Nanobody recognition of an aminopeptidase

The target was an aminopeptidase.

Target sequence: MRKDKKQIIGEEISDESIKLFLGVEPADDTPPSLHKLIKAYRGLRIDDFERFLTFFREAGYDLDARDAKGNDFVALVADQRQAAPYIEALQAAKGA

Starting nanobody, numbered sequentially along the chain: EVQLVESGGGLVQPGGSLRLSCAASGFEIEFYYTYWVRQAPGKGLEWVSEISPLSGTTKYADSVEGRFTISRDNAKNTLYLQMNSLRPEDTAVYYCAKSRGGGYRYTIENLSRGQGTLVTVSS

Co-folded model of the target and the binder:
Amino acid sequence: MRKDKKQIIGEEISDESIKLFLGVEPADDTPPSLHKLIKAYRGLRIDDFERFLTFFREAGYDLDARDAKGNDFVALVADQRQAAPYIEALQAAKGA
Amino acid sequence: EVQLVESGGGLVQPGGSLRLSCAASGFEIEFYYTYWVRQAPGKGLEWVSEISPLSGTTKYADSVEGRFTISRDNAKNTLYLQMNSLRPEDTAVYYCAKSRGGGYRYTIENLSRGQGTLVTVSS
Repeated sequence: MRKDKKQIIGEEISDESIKLFLGVEPADDTPPSLHKLIKAYRGLRIDDFERFLTFFREAGYDLDARDAKGNDFVALVADQRQAAPYIEALQAAKGA
Repeated sequence: EVQLVESGGGLVQPGGSLRLSCAASGFEIEFYYTYWVRQAPGKGLEWVSEISPLSGTTKYADSVEGRFTISRDNAKNTLYLQMNSLRPEDTAVYYCAKSRGGGYRYTIENLSRGQGTLVTVSS
């Protein structure tokens, strides 16, 4: 990330608010762990997502969850330009 | 397909009130940072307000705090801005906006915006 536009909007989210993403449940047969990862990706900036992954692992959720088609988090977001730092964060969390 | 459609703008006298609505489709409003931003005639975009995903924590620009209230209705997938004690300097096109995938919040141009709704505050 690089600083070339400086109208900063919003503020950092609390640990309590990040942990709310752990409670999100799918309405369909999507694996809960995968559902939580996708929702957190969509709603959290990268620094908050890294903190989310710490809580996610501590709660025992599955970083490698796959849907019925065999797609994991990486497969589902790989075509999105903003996803690269999130993919890196997830892969680092697996290695920890 | 992501769409944001603002409505509720119009002409109002100083001291008056308006409520703006933003109907969202193609995404679940509860899981994104969402915002109101505005553009006064001849000026750049100005951040007005935000509401956080899930917890719904709200923040306001100093110029509108105490007069404007952001809210959302997750069941209707709609964002609102209640504007009270309107002033001529509140005249602007108001846009609702959401963060793009990945939740970026560093710059206004990183937001997906609707077409806007005009608010004119004048005698």

Every structure and effect described here was predicted, and none was measured.

Variant 1. Gly103Pro changed a residue in the binder's CDR3 loop that had only grazed target Arg45 and Tyr86. It was predicted to weaken binding, and the starting design remained the incumbent. No reliable pose emerged. Proline restricts the backbone, which may have been unhelpful in the loop as it then stood.

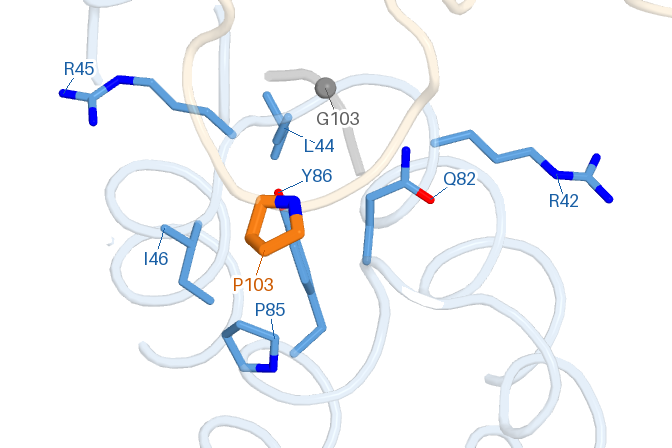
Gly103Pro on the earlier design's pose, with the old residue gray, the new one orange, and target Arg42, Leu44, Arg45 and Tyr86 among the residues in blue. These views use one predicted model apiece and draw its polar contacts as dashes; the discussion ignores those that don't recur across predictions.

Variant 2. Tyr35Phe + Ser99Trp + Arg105Tyr + Glu109Tyr combined one CDR1 change with three in CDR3. Binder Tyr35 and Glu109 had rested on target Ile9 and Lys5 respectively, Ser99 had brushed target Arg42, and Arg105 had lain near the like charge of target Arg45. Predicted binding was about the same, and the incumbent stayed. Trp99 lay against target Gly43, Leu44 and Arg45, Tyr109 met target Asp4, and Tyr105 grazed target Ile8. However, Phe35 had no stable partner and binder Lys59 lost its salt bridge to target Glu11, so gains and losses may have cancelled.

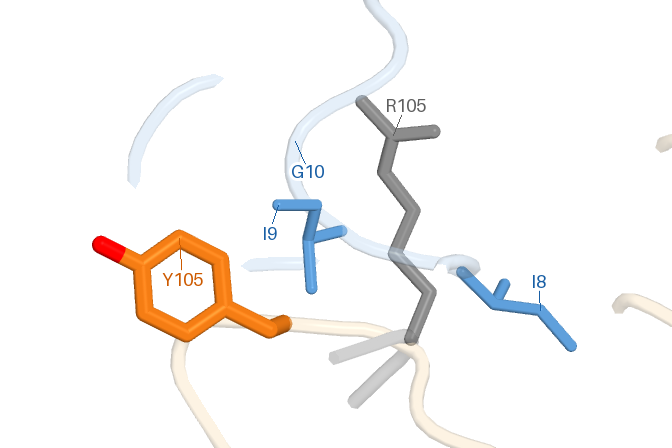
Arg105Tyr beside target Ile8, Ile9 and Gly10, with the old binder laid onto the new pose.

Variant 3. Thr57Ser removed a methyl group from a CDR2 residue with no lasting target contact. It left predicted binding essentially unchanged and was not kept. Ser57 only skimmed target Ser17, suggesting a peripheral position.

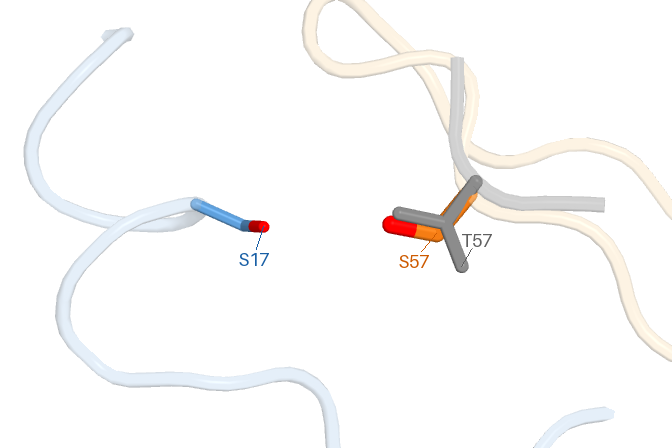
Thr57Ser beside target Ser17.

Variant 4. Gly102Asp replaced a CDR3 glycine whose backbone had hydrogen-bonded to that of target Tyr41. The change was predicted to weaken binding and was dropped. The binder could not be placed with confidence. Such a close backbone approach may have left little room for a charged side chain.

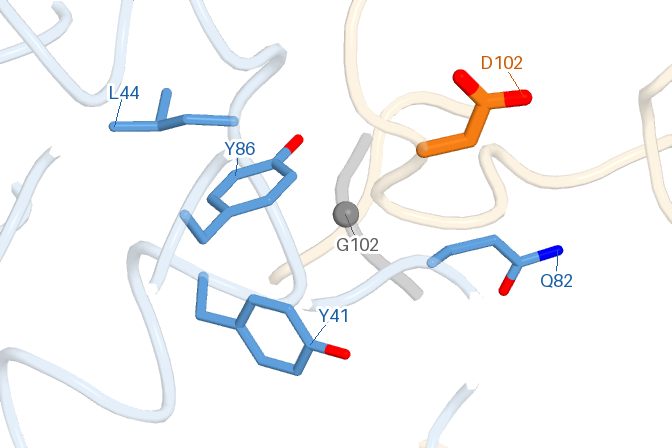
Gly102Asp with target Tyr41, Leu44, Gln82 and Tyr86.

Variant 5. Gly103Glu put an acid at the CDR3 position that had lightly touched target Arg45 and Tyr86. Modelled binding hardly moved, and the incumbent stood. Glu103 made only glancing contact with those residues and target Ile46 and Gln82, apparently gaining nothing from the nearby positive charge.

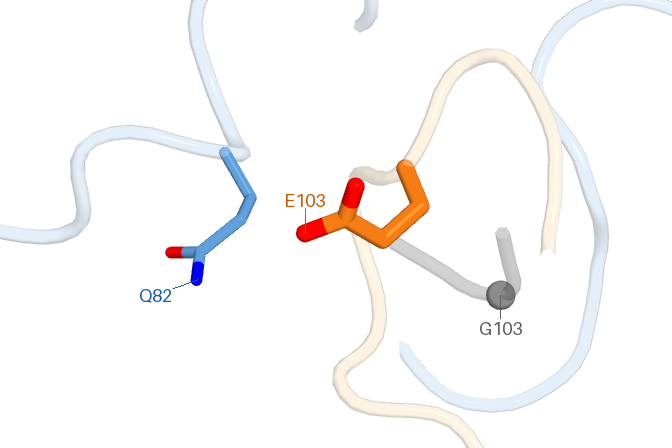
Gly103Glu near target Gln82, with the old binder laid onto the new pose.

Variant 6. Gly101Tyr added an aromatic ring in CDR3, where glycine had scarcely reached target Tyr41 and Gln82. It was predicted to strengthen binding, and the variant became the incumbent. Tyr101 packed against target Gln80 and Gln82, while binder Tyr33 gained packing and a hydrogen bond with target Arg45. The benefit plausibly came both from the newly covered surface and from this indirect gain.

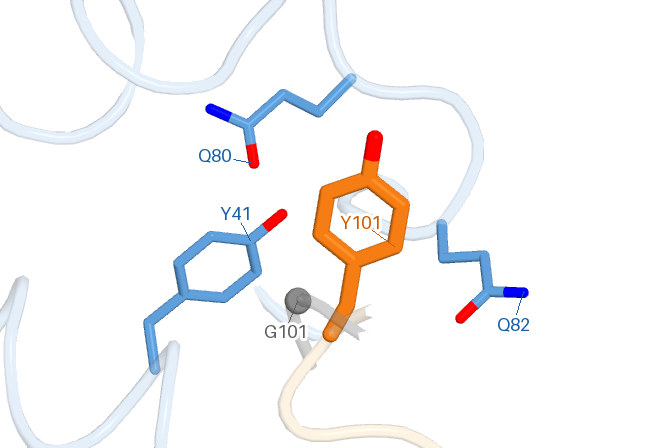
Gly101Tyr with target Tyr41, Gln80 and Gln82.

Variant 7. Ser99Asp placed a negative charge at a CDR3 position that had no stable target contact in the incumbent. Binding was predicted to weaken, so serine stayed. Asp99 formed a salt bridge with target Arg45, but binder Tyr33 lost its hydrogen bond to that arginine and binder Ile108 left target Ile9. Binder Arg105 paired with target Asp47 while pressing against the like-charged target Arg45. The new ion pairs may not have repaid these disturbances.

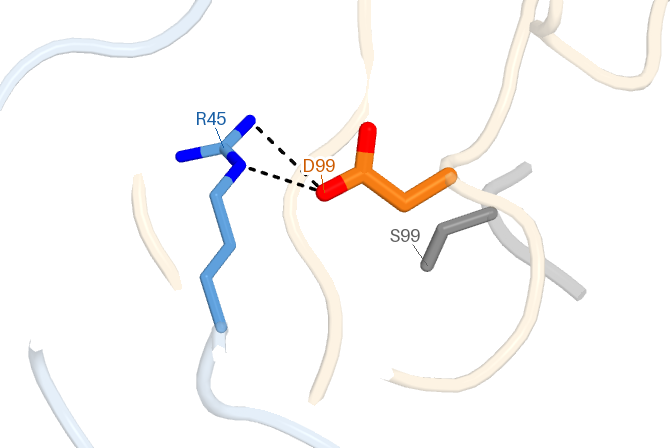
Ser99Asp beside target Arg45.

Variant 8. Tyr106Val shortened a CDR3 residue that had hydrogen-bonded to target Gln82. This was predicted to weaken binding and was set aside. Val106 merely brushed target Gln7 and Ile9, so the lost bond probably went uncompensated.

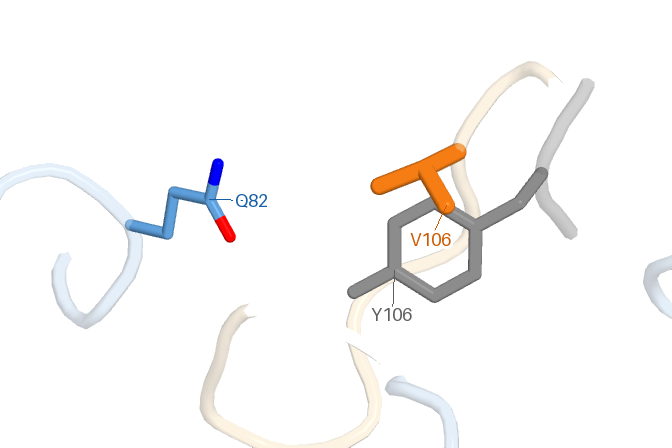
Tyr106Val with target Gln82.

Variant 9. Glu50Lys reversed the charge of a CDR2 residue in faint contact with target Ile9, Gly10, Glu11 and Arg45. Predicted binding weakened greatly, and the incumbent was retained. No dependable pose was found. Repulsion between the lysine and target Arg45 was a plausible cause, since charges act beyond the range of close packing.

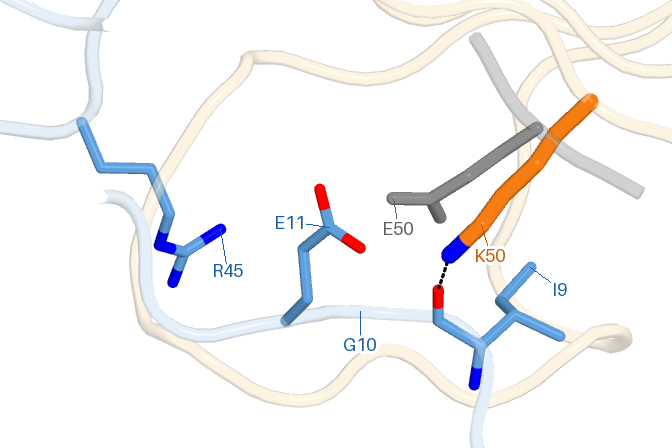
Glu50Lys with target Ile9, Gly10, Glu11 and Arg45.

Variant 10. Lys59Val + Gly103Pro + Arg105Tyr + Tyr106Val altered CDR2 and CDR3. Lys59 had formed a salt bridge with target Glu11, and Gly103 had skimmed target Leu44, Arg45, Ile46 and Tyr86. Arg105 had lacked a steady partner, while Tyr106 had hydrogen-bonded to target Gln82. Together the changes were predicted to strengthen binding, and all four were carried forward. In a shifted pose, Pro103 nestled against target Arg42, Leu44 and Arg45, and Val106 packed against target Ile8 with a hydrogen bond between their backbones. Val59 rested on target Glu11 and Tyr105 grazed target Gln7. Binder Tyr101 moved from target Gln82 to Arg81, and binder Ile108 left target Ile9. Pro103 and Val106 had each been unfavorable alone, so their fit seemed to depend on their surroundings, and no single change could be credited.

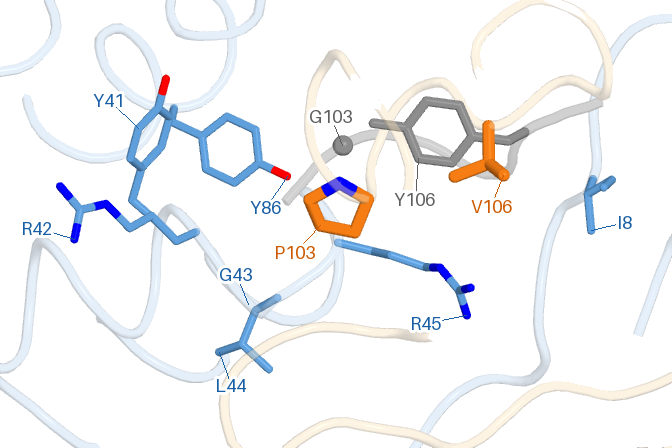
Gly103Pro + Tyr106Val with target Ile8, Tyr41 through Arg45, and Tyr86.

Variant 11. Val106Leu lengthened the CDR3 residue that had packed and shared a backbone hydrogen bond with target Ile8. It was predicted to weaken binding sharply and was discarded. The pose shifted, leaving Leu106 only in loose touch with target Gln7 and Ile8. Binder Tyr101, Pro103 and Tyr104 lost packing against target Arg81, Leu44 and Pro85 respectively, although new contacts formed with target Gly10 and Tyr41. Valine, compact and inclined to extended conformations, probably suited the backbone pairing better.

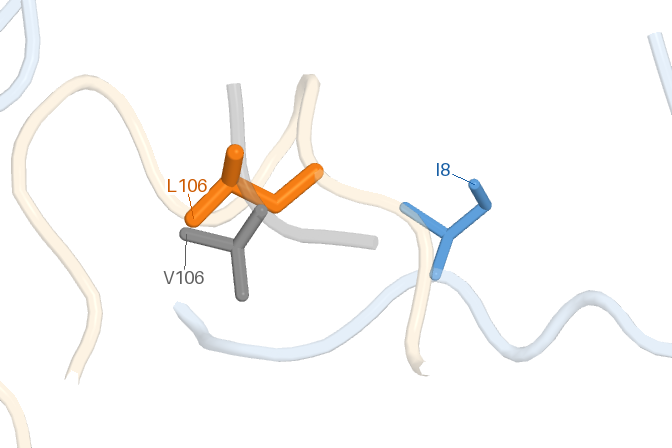
Val106Leu beside target Ile8.

Variant 12. Glu50Asn + Leu54Met + Tyr101Asn + Ile108Trp spanned CDR2 and CDR3. Glu50 had formed a salt bridge with target Arg45, Leu54 had covered target Leu20 and Phe21, and Tyr101 and Ile108 had leaned on target Arg81 and Ile8 respectively. Much weaker binding was predicted, and none of the changes was kept. The pose was uncertain. Losing the acid at position 50 would fit the result of variant 9, but any of the four could have contributed.

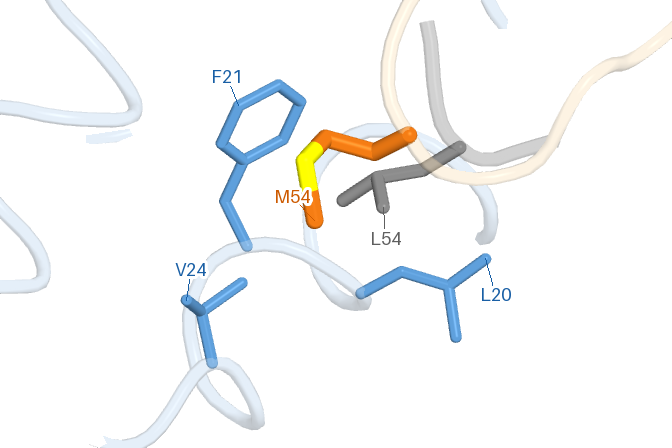
Leu54Met with target Leu20, Phe21 and Val24.

Variant 13. Tyr33Phe + Pro53Ser + Tyr101Leu + Tyr104Arg involved all three CDRs. Tyr33 had packed and hydrogen-bonded with target Arg45, Pro53 had lain on target Phe21 and Gly43, and Tyr101 on target Arg81. Tyr104 had covered target Ile46, Pro85 and Tyr86, with a backbone hydrogen bond to target Gln7. The set was predicted to weaken binding severely, leaving the incumbent in place. No trustworthy pose resulted. Placing arginine against a largely nonpolar patch was one possible cause among several.

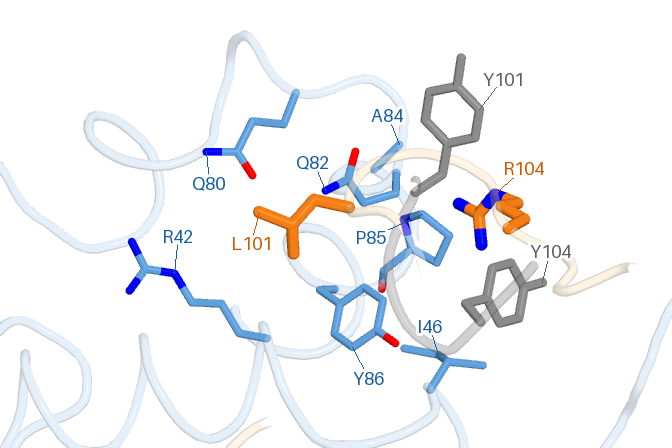
Tyr101Leu + Tyr104Arg on the earlier design's pose, with target residues including Ile46, Gln80, Gln82, Pro85 and Tyr86.

Variant 14. Pro103Gln exchanged the CDR3 ring seated against target Arg42, Leu44 and Arg45 for a flexible amide. Predicted binding weakened greatly, and proline was kept. Gln103 made a backbone hydrogen bond with target Tyr86 but did not reproduce the packing. Binder Tyr101 and Tyr104 also lost their hold on target Arg81 and Tyr86 respectively, suggesting that proline had organized this version of the loop.

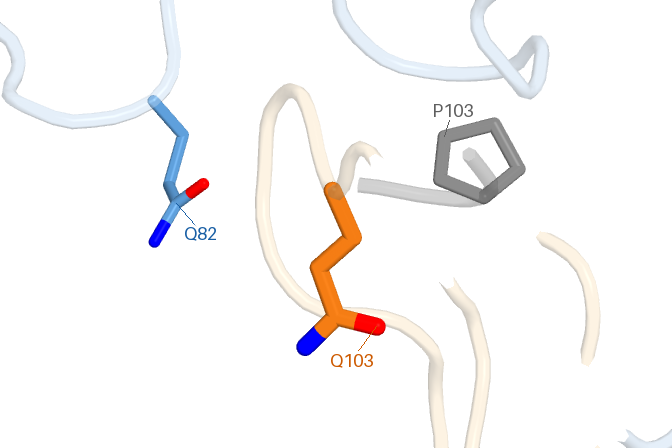
Pro103Gln near target Gln82, with the old binder laid onto the new pose.

Variant 15. Pro103Thr put a small, branched residue in place of the same ring on target Arg42, Leu44 and Arg45. It was predicted to weaken binding, though less than glutamine had, and was not adopted. Thr103 only grazed target Arg45 and Tyr86, and binder Tyr104 slipped off target Pro85. Similar size apparently could not substitute for proline's shape and rigidity here.

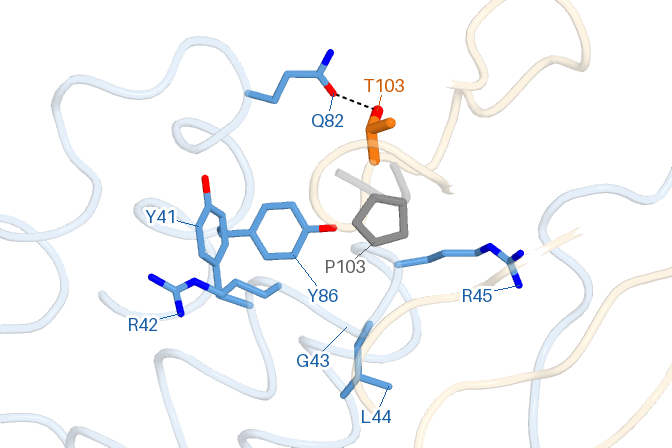
Pro103Thr with target Tyr41 through Arg45, Gln82 and Tyr86.

Variant 16. Ser99Asp recurred in the remodelled CDR3, where the serine still had no persistent target contact. This time it was predicted to strengthen binding, giving a new incumbent. Asp99 had no steady partner on the target either, while binder Tyr33 lost its hydrogen bond to target Arg45 and binder Tyr101 left target Arg81. The contacts did not explain the gain.

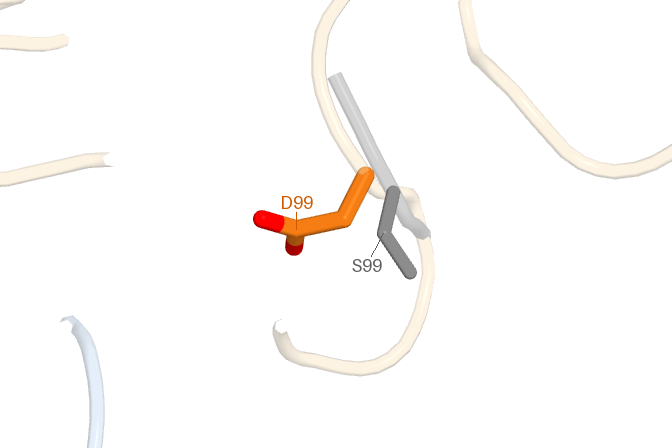
Ser99Asp, with no target residue near enough to be drawn.

Variant 17. Tyr33Trp + Pro53Asn + Leu54Tyr + Ile108Val reached across the three CDRs. Tyr33 had rested on target Arg45, Pro53 on target Phe21 and Gly43, and Leu54 on target Leu20 and Phe21, while Ile108 had brushed target Gln7. Binding was predicted to be far weaker, and the incumbent stayed. The complex could not be modelled confidently. Larger rings and a polar replacement for proline may have spoiled a close fit, but their effects could not be separated.

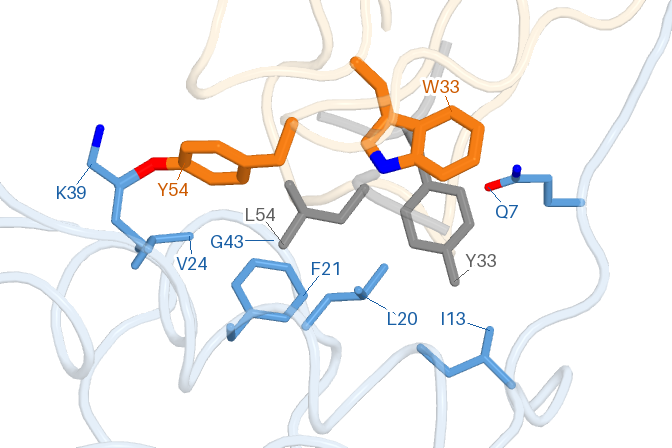
Tyr33Trp + Leu54Tyr with target residues including Leu20, Phe21, Val24 and Gly43.

Variant 18. Ile108Tyr enlarged a CDR3 residue that had just reached target Gln7. It made little difference to predicted binding and was not retained. Tyr108 settled against target Ile8 while binder Tyr105 lost its packing on target Gln82, perhaps an even trade.

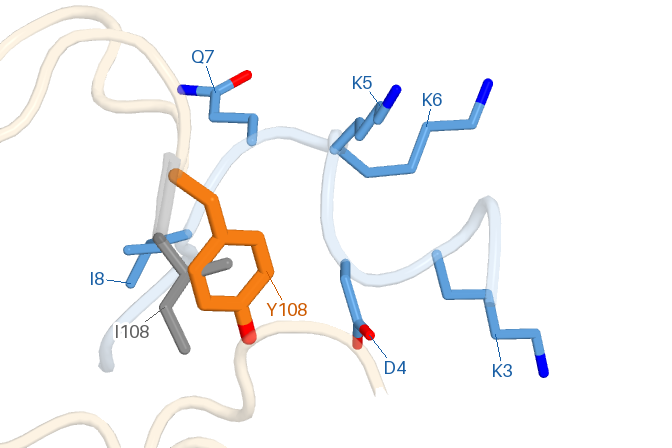
Ile108Tyr beside target Lys3 through Ile8.

Variant 19. Glu28Asp + Phe31Tyr + Tyr32Asn + Ser55Asn altered CDR1 and CDR2. Glu28 had formed a salt bridge with target Lys39, Phe31 had lain against target Val24 and Lys39, and Tyr32 against target Arg42. Ser55 had packed and hydrogen-bonded with target Ser17. The combination was predicted to weaken binding greatly and was dropped. No reliable pose remained. These contacts may have depended on side-chain length and polarity, though no change was tested alone.

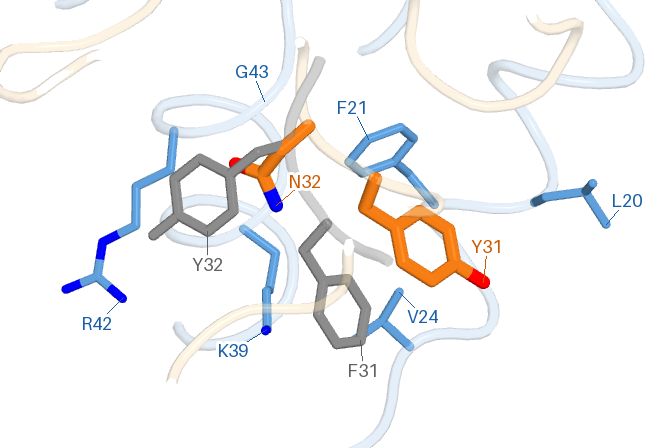
Phe31Tyr + Tyr32Asn with target residues including Val24, Lys39 and Arg42.

The best design overall was variant 16, which carried Lys59Val + Ser99Asp + Gly101Tyr + Gly103Pro + Arg105Tyr + Tyr106Val. It was predicted to bind far more strongly than the starting nanobody, with a confidently modelled interface.

Final sequence: EVQLVESGGGLVQPGGSLRLSCAASGFEIEFYYTYWVRQAPGKGLEWVSEISPLSGTTVYADSVEGRFTISRDNAKNTLYLQMNSLRPEDTAVYYCAKDRYGPYYVTIENLSRGQGTLVTVSS

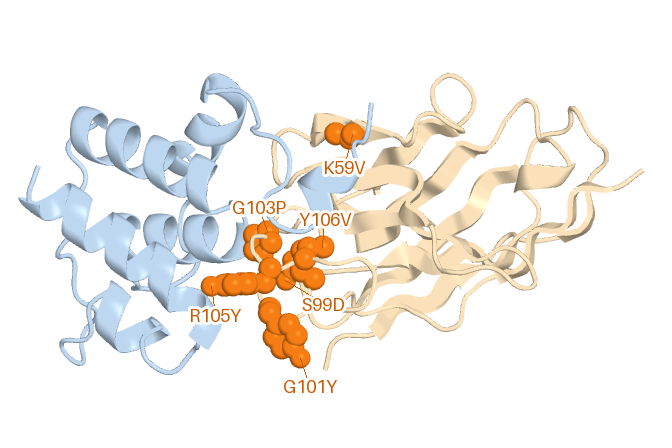
The final complex, with the target pale blue, the binder pale orange, and side chains that differ from the start as orange spheres.

The predictions favored a binder that surrounded target Arg45, using an acid at position 50 for a salt bridge, Tyr33 for packing and Tyr35 for a hydrogen bond. They also favored keeping nonpolar Pro53 and Leu54 against the helix bearing target Leu20 and Phe21, and a small hydroxyl at position 55 for target Ser17. In CDR1, acidic Glu28 paired with target Lys39, and aromatic Phe31 and Tyr32 covered target Val24, Lys39 and Arg42. Apart from Glu50, these binder residues were changed only in groups, so their individual requirements remained uncertain.

In CDR3, the favored arrangement had a rigid Pro103 against target Arg42, Leu44 and Arg45, an aromatic Tyr104 over target Ile46, Pro85 and Tyr86, Tyr105 on target Gln82, and a compact Val106 pairing backbones with target Ile8. Tyr101 and Asp99 each helped when adopted, although neither held a steady target contact in the final model.

The predictions argued against lysine at binder position 50, aspartate at 102 and, once the loop was remodelled, glutamine or threonine at 103 and leucine at 106. They also favored judging each change in context, because Ser99Asp, Gly103Pro and Tyr106Val each weakened predicted binding in an earlier design, yet all three belonged to the best one.